# Fitting an antibody to the charged strands of MC1a

This site on chromosomal protein MC1a from Methanothrix soehngenii posed a mixed chemical problem: its nonpolar side chains lay among lysines, arginines and several acids. An antibody Fv had to cover the greasy parts without burying unpaired charges. Every structure here, and every gain, loss or tie, was estimated by computation rather than measured.

Target sequence: AETRNFALRDKKGNEIGVFTGKQPRQAALKAANRGHKDIRLRERGTKKVHIFAGERVKVKKPKGAPAWMPNEIWKPKVKKIGVEKLDEI

Starting Fv: VH: EVQLVQSGAEVKKPGESLKISCKGSGYTFTDLFSGWVRQMPGKGLEWMGIIYPATGYTRYSPSFQGQVTISADKSITTAYLQWSSLKASDTAMYYCARLEEYQGLVIDYWGQGTLVTVSS VL: DIVMTQTPLSSPVTLGQPASISCRSSQSLLDSSGNTLLSWLQQRPGQPPRLLIYKVSNRFSGVPDRFSGSGAGTDFTLKISRVEAEDVGVYYCMQGLYLPYTFGGGTKVEIK

This is the structural model for those sequences.
């Protein structure tokens, strides 16, 4: 599948960033990693807005991780809510 | 065993406030959405909204946006549905729901329902 | 909003005979990952709804194998192979892809 562009929207509908992914979840994880909790991603070129809840969670570093890495690291987590269709772009 | 236990039936007058509850057990409450569904007497089902208890994120159906407040207290694994000023048209059965997110939303467990009756 | 249309409105059935309930969505329920987000619920008289089938054809835990789901695109079917007395109630389809989530109007199954 080809990489697509998703415009991050705020609650007012302003597009405040662009994230990429082959699937909406991949773009949502990037947005969550930037700290976004209310993730509204318009698939560019369409009226589809993919809706996710996002968070960053602190987890133990992976087994075998370099000693210089902190014992706990932040990872993004997203939960899919659904799709919204815009009346207008 | 997954259980959703709702607060008891309510009889209220128009203009009164109300907060009903739904206690979830048998699962990690903060891992899943909780939601609310209305069933008016003799009618079908209407989705009202959801909450992600881990962050407090809420999403409402447009028909209910501004009409109700959905909240959660993750320390007691409880979701809430709240009205600031009830109307007679709010008379209905209200179900809490657990929503499984895996690759799309499905309601896999339901509370027993809370009957709310609003009459002068 | 996605309109979910169920037929028939009422389905009186002789005990032990099959029942078939249709649900049509106003647009495809196929998501970007290839899942079709259609579920079926049963509401027995005086009880809350319960999940029967998710993602078109997957039986939920504890649901008897006499219940089966099928369909593709916008047309979906719930079948009860041999109706039992405990199957009396209203059956709803639900779509979980588009916001707001929407339900069908219900099909009442009753014993004649």

Numbering is sequential along each chain. Binder residues carry VH or VL, and all others belong to the target. Each trial modified the incumbent, the best design so far.

## The heavy-chain loops

Trial 1 made VH Tyr57→Gly in CDR-H2, removing a side chain that hydrogen-bonded to Asp38 and lay against Asp38, Ala53 and Ile81. Predicted binding was essentially unchanged, and tyrosine stayed. Glycine made no lasting contact, but a new salt bridge from VH Arg59 to Asp38 may have compensated.

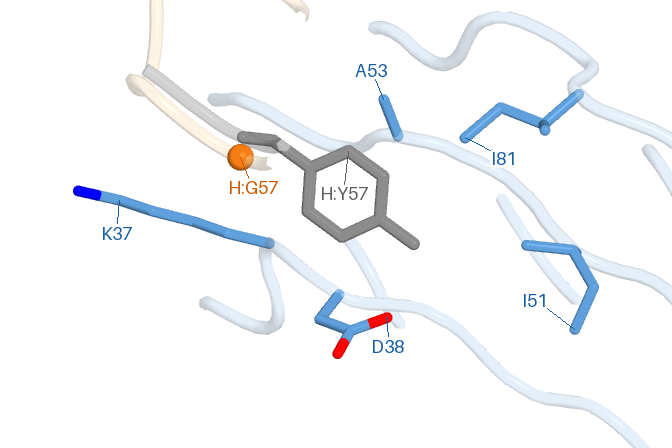
VH Tyr57→Gly, with the old residue gray, the new one orange, and target residues including Asp38, Ala53 and Ile81 blue. Only one of the repeated predictions is pictured each time, with dashes for its possible hydrogen bonds; some don't hold up in repeat predictions, and the text doesn't count them.

In trial 2, VH Glu101→Trp replaced a CDR-H3 acid that paired with Arg25, touched Lys79 and hydrogen-bonded to the Lys80 backbone. The variant was far inferior by the score and was dropped. It could not be placed reliably on the target; lost charge, added bulk or both could have been responsible.

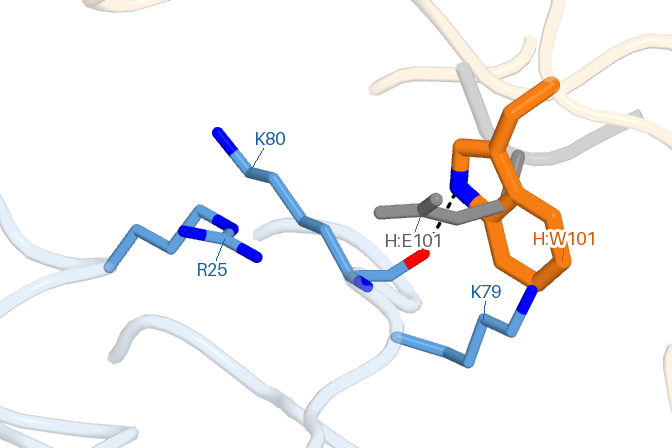
VH Glu101→Trp beside Arg25, Lys79 and Lys80.

Trial 3, VH Tyr57→Leu, returned to the ring over Asp38, Ala53 and Ile81. The modelled interface improved, making this the incumbent. Leucine still rested against Asp38 and Ala53, without the hydrogen bond. A compact nonpolar group apparently suited this spot better than a large ring or no side chain.

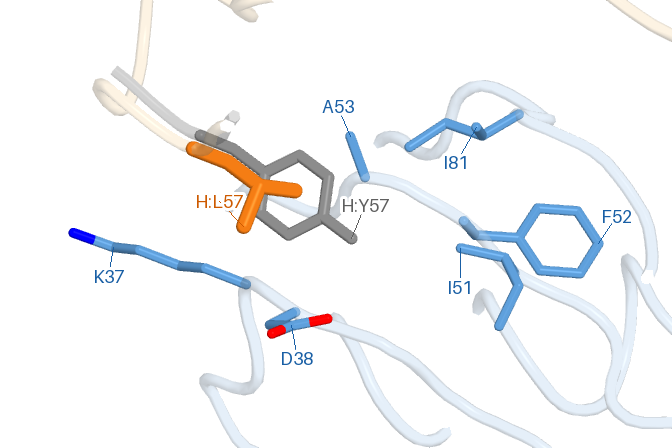
VH Tyr57→Leu near Asp38, Ala53 and Ile81.

## The light-chain loops and CDR-H1

Trial 4 introduced VL Gly96→Ser in CDR-L3, where glycine only grazed Ile81. The result was a tie, so glycine remained. Serine hardly reached Ile81 either. Elsewhere, VL Ser33 gained a hydrogen bond to Gln23 while VH Glu101 lost its bridge to Arg25, changes that may have offset each other.

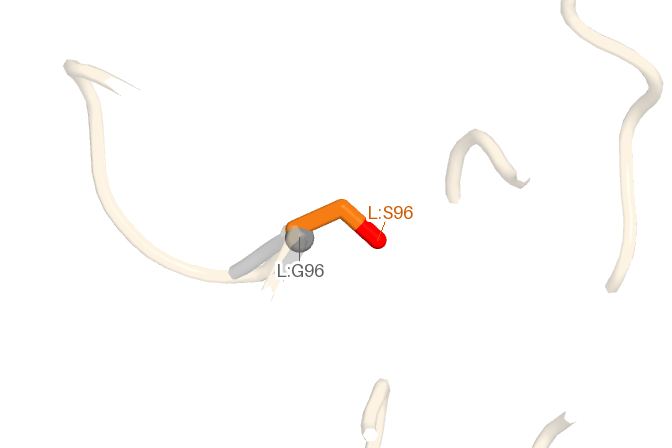
VL Gly96→Ser, with no target residue close enough to draw.

VL Asp31→Ser, in trial 5, removed a CDR-L1 salt bridge to Lys80. It was expected neither to help nor to hurt and was not kept. Serine found no steady partner, suggesting that the bridge added little, as often happens when water competes for the charges.

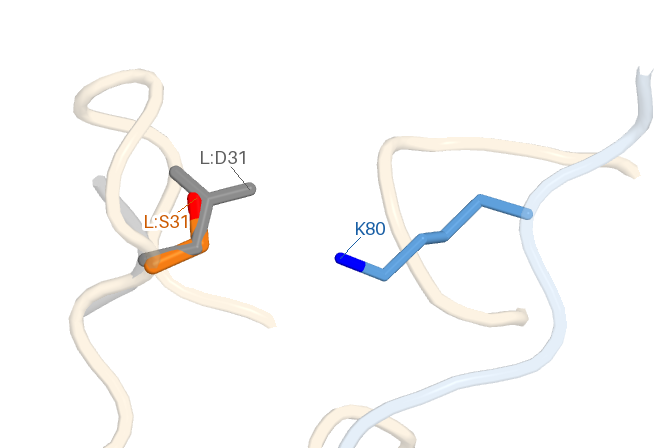
VL Asp31→Ser beside Lys80.

Trial 6 combined VH Leu32→Tyr in CDR-H1 with VL Ser33→Glu in CDR-L1. The old residues merely brushed Lys79 and Gln23, respectively. The pair was predicted to strengthen binding slightly, and both were carried forward. The tyrosine had no persistent contact, whereas the glutamate formed a salt bridge with Arg25. That pairing was a plausible cause, although neither substitution was tested alone.

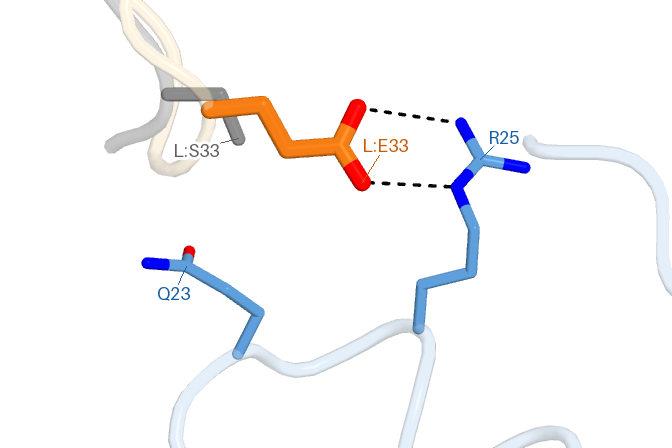
VL Ser33→Glu beside Gln23 and Arg25.

Trial 7 joined VL Asp31→Ser, at the Lys80 bridge, to VL Ser32→Met, where serine hydrogen-bonded to Gln23 and touched Pro24. The modelled interface was about as good as before, and the incumbent stood. Methionine reached Arg4, Pro24, Glu43 and His50, while VL Glu33 switched from Arg25 to Lys80. New packing may have balanced the lost polar contacts.

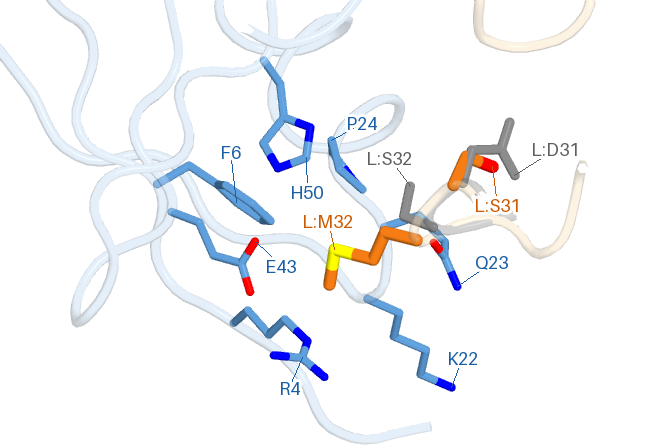
VL Asp31→Ser and VL Ser32→Met near Arg4, Gln23, Pro24, Glu43 and His50.

## Around target Ile81

Trial 8 made VH Ile50→Tyr and VH Tyr52→Arg in CDR-H2. The isoleucine had touched Ile81; the original tyrosine had covered Ala53, Glu55 and Lys79 and hydrogen-bonded to Glu55. Together the substitutions were predicted to destabilize the complex severely and were discarded. No dependable binding geometry emerged. Crowding at Ile81 and repulsion from Lys79 were both possible causes.

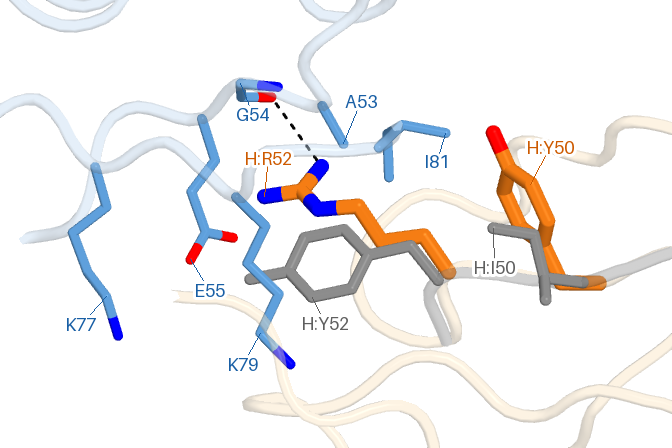
VH Ile50→Tyr and VH Tyr52→Arg near Ala53, Glu55, Lys79 and Ile81.

Trial 9 paired VH Arg59→Asp with VH Glu101→Gln. The CDR-H2 arginine had bridged to Glu84 and touched Ile51 and Ile81, despite nearby Arg40; the glutamate had engaged Arg25, Lys79 and Lys80. This combination was expected to hurt greatly and was rejected. With no trustworthy model, disrupted charge pairing remained a guess, and neither substitution could be blamed individually.

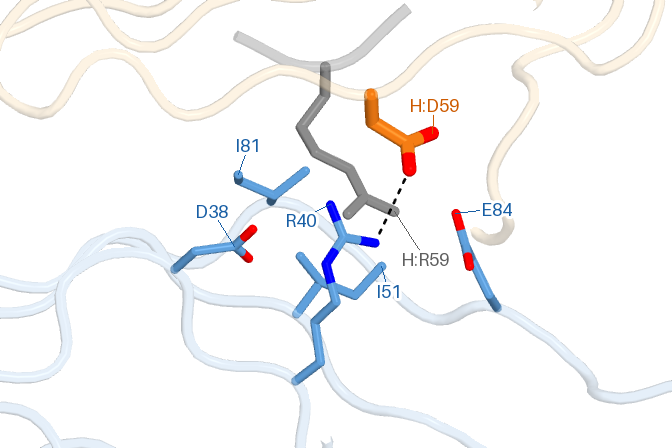
VH Arg59→Asp among Asp38, Arg40, Ile51, Ile81 and Glu84.

Trial 10 repeated VL Gly96→Ser, at the fringe of Ile81, on the updated incumbent. The modelled interface deteriorated, and glycine stayed. Serine itself made little contact, but VH Ile50 and VH Arg59 lost their packing against Ile81, as did VH Glu101 against Lys80. Given the earlier tie, the cost seemed indirect and dependent on the surrounding sequence.

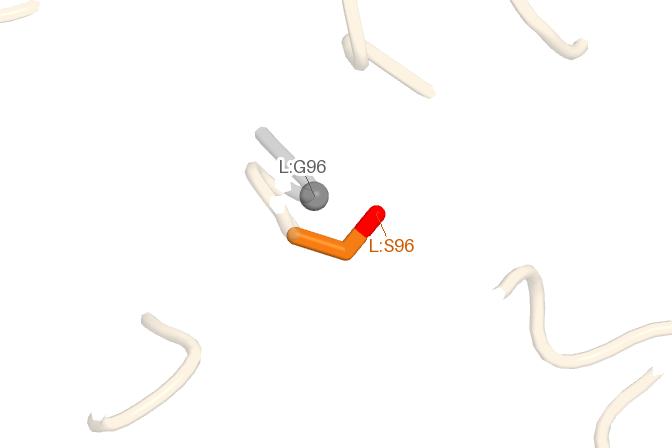
VL Gly96→Ser, with no target residue within drawing range.

In trial 11, VH Phe33→Tyr added a hydroxyl to the CDR-H1 ring contacting Ala53, Lys79, Lys80 and Ile81. Predicted stability hardly moved, so phenylalanine was retained. Tyrosine preserved that packing and hydrogen-bonded to the Lys79 and Lys80 backbone, perhaps only repaying the cost of taking its hydroxyl out of water.

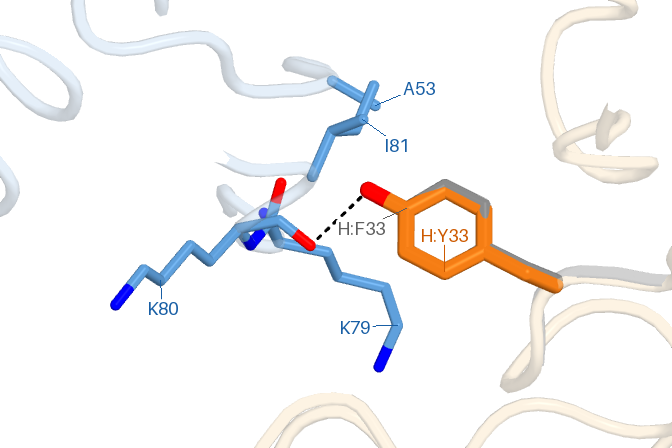
VH Phe33→Tyr beside Ala53, Lys79, Lys80 and Ile81.

## The Arg25 side

Trial 12 shortened the acid paired with Arg25 through VL Glu33→Asp. The variant was level by the score and was not adopted. Aspartate scarcely reached Gln23 or Arg25, so the bridge appeared dispensable, though a new one from VH Arg59 to Asp38 may have masked its loss.

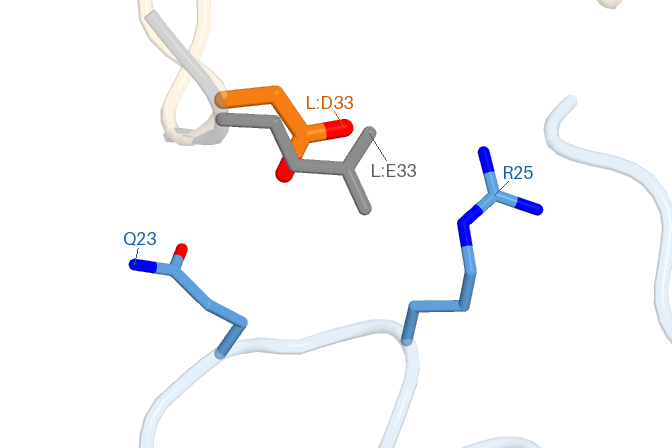
VL Glu33→Asp beside Gln23 and Arg25.

Trial 13 made VH Gln103→Gly at a CDR-H3 position with no regular target partner. It was predicted to stabilize the complex slightly and joined the incumbent. Glycine only skimmed Arg25 and Lys80, so contacts did not explain the gain; extra room or backbone freedom might have.

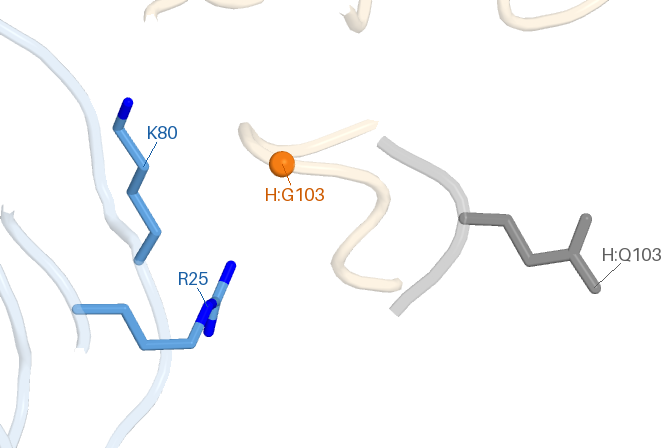
VH Gln103→Gly near Arg25 and Lys80, with the old binder laid onto the new pose.

## The strand face and edge

In trial 14, VH Arg59→Lys altered the residue that paired with Glu84 and lay against Ile51 and Ile81. Expected binding stayed similar, and arginine was kept. Lysine, still near Arg40, touched Ile81 and bridged to Asp38 instead, suggesting that either acid could serve as a partner.

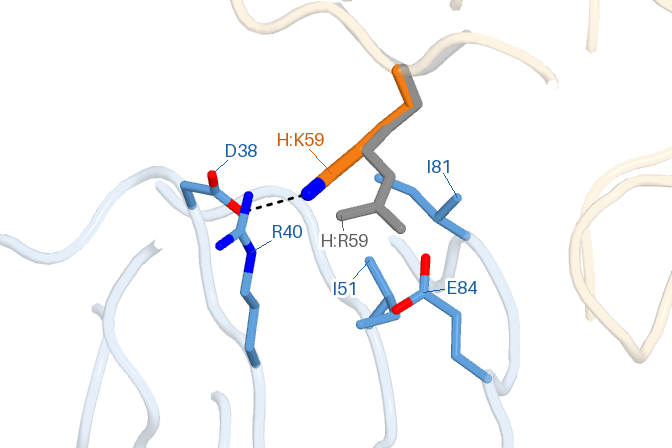
VH Arg59→Lys among Asp38, Arg40, Ile51, Ile81 and Glu84.

Trial 15 tested VL Leu97→Asn, at a CDR-L3 position whose backbone hydrogen-bonded to that of Val83. Neither version was superior by the score, leaving the incumbent in place. Asparagine kept the bond, probably because it needed no particular side chain.

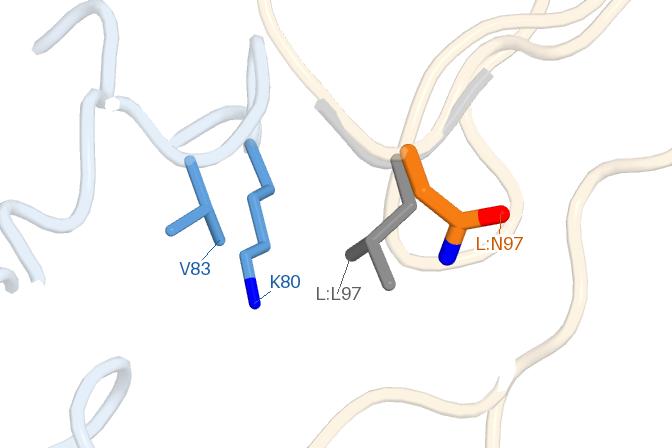
VL Leu97→Asn near Lys80 and Val83.

## CDR-L1 and the CDR3 loops

Trial 16 revisited VL Glu33→Asp, with glutamate now touching Gln23 as well as pairing with Arg25. The predicted effect was neutral, and glutamate stayed. Aspartate made only glancing contacts, and VL Ser32 lost its hydrogen bonding to Gln23, implying a tolerant rim.

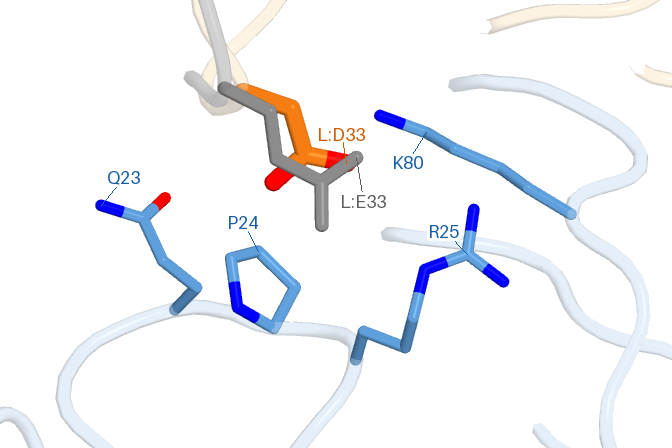
VL Glu33→Asp near Gln23, Pro24, Arg25 and Lys80.

Trial 17 combined VH Glu100→Gly and VH Tyr102→Leu, at CDR-H3 positions lacking steady contacts. The modelled interface neither improved nor deteriorated, and the pair was set aside. Both new residues stayed unengaged. Between them, VH Glu101 lost its Arg25 bridge and Lys80 backbone bond but paired with Lys79, possibly a fair exchange.

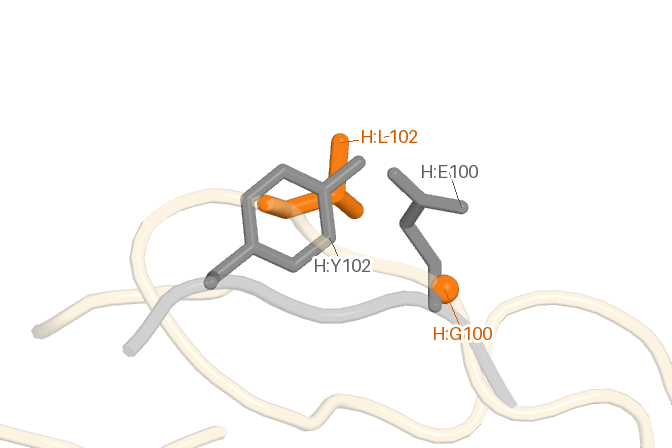
VH Glu100→Gly and VH Tyr102→Leu, with no target residue near enough to show.

Trial 18 brought together VL Glu33→Asp, at the Gln23 and Arg25 contact, and VL Gly96→Ser, at the margin of Ile81. Computed binding was about the same, so neither was kept. The new residues only brushed Gln23 and Ile81, respectively, while VH Ile50 left Ile81 and VL Ser32 stopped hydrogen-bonding to Gln23. The contacts did not reveal why these losses were tolerated.

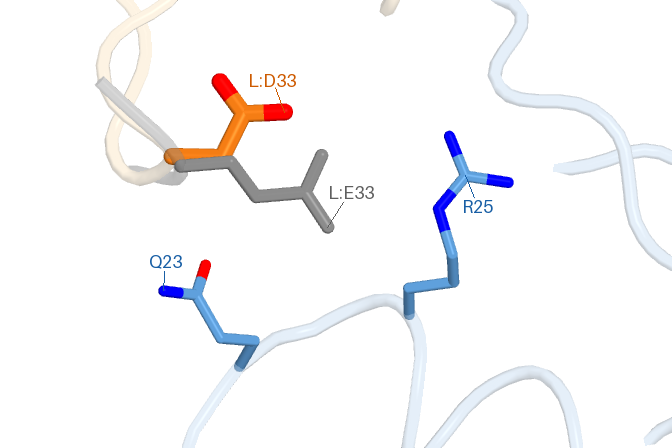
VL Glu33→Asp beside Gln23 and Arg25.

## The whole interface

The best design came from trial 13 and carried VH Leu32→Tyr, VH Tyr57→Leu, VH Gln103→Gly and VL Ser33→Glu. It was far superior to the start by the score, with a confidently predicted interface.

Final Fv: VH: EVQLVQSGAEVKKPGESLKISCKGSGYTFTDYFSGWVRQMPGKGLEWMGIIYPATGLTRYSPSFQGQVTISADKSITTAYLQWSSLKASDTAMYYCARLEEYGGLVIDYWGQGTLVTVSS VL: DIVMTQTPLSSPVTLGQPASISCRSSQSLLDSEGNTLLSWLQQRPGQPPRLLIYKVSNRFSGVPDRFSGSGAGTDFTLKISRVEAEDVGVYYCMQGLYLPYTFGGGTKVEIK

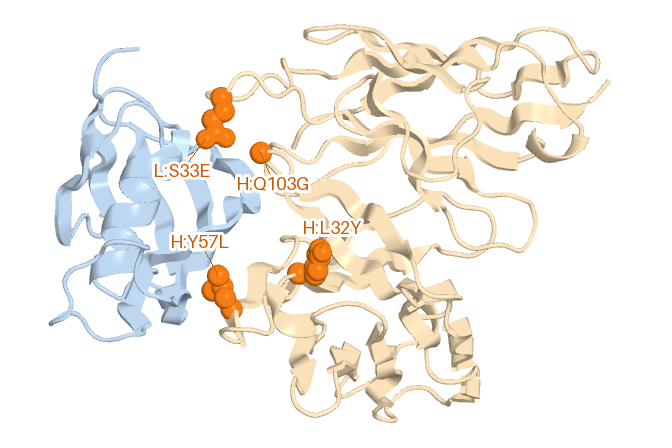
The final complex, with the target pale blue, the binder pale orange, and side chains differing from the start as orange spheres.

The predictions favored nonpolar cover over Ile51, Ala53 and Ile81, supplied by aromatic VH Phe33 and VH Tyr52 and aliphatic VH Ile50, VH Leu57, VH Leu105 and VL Leu99. Alongside it, VL Leu97, VL Leu99 and VL Tyr101 hydrogen-bonded to the target backbone.

Around that core, they favored an acid at VH 101 facing Arg25 and Lys79 and, slightly, glycine at VH 103. Either arginine or lysine served at VH 59, while the CDR-L1 salt bridges appeared individually expendable.

The substitutions to avoid were tryptophan at VH 101, tyrosine at VH 50 with arginine at VH 52, and aspartate at VH 59 with glutamine at VH 101. Serine at VL 96 was neutral at best, so the predictions favored keeping glycine there.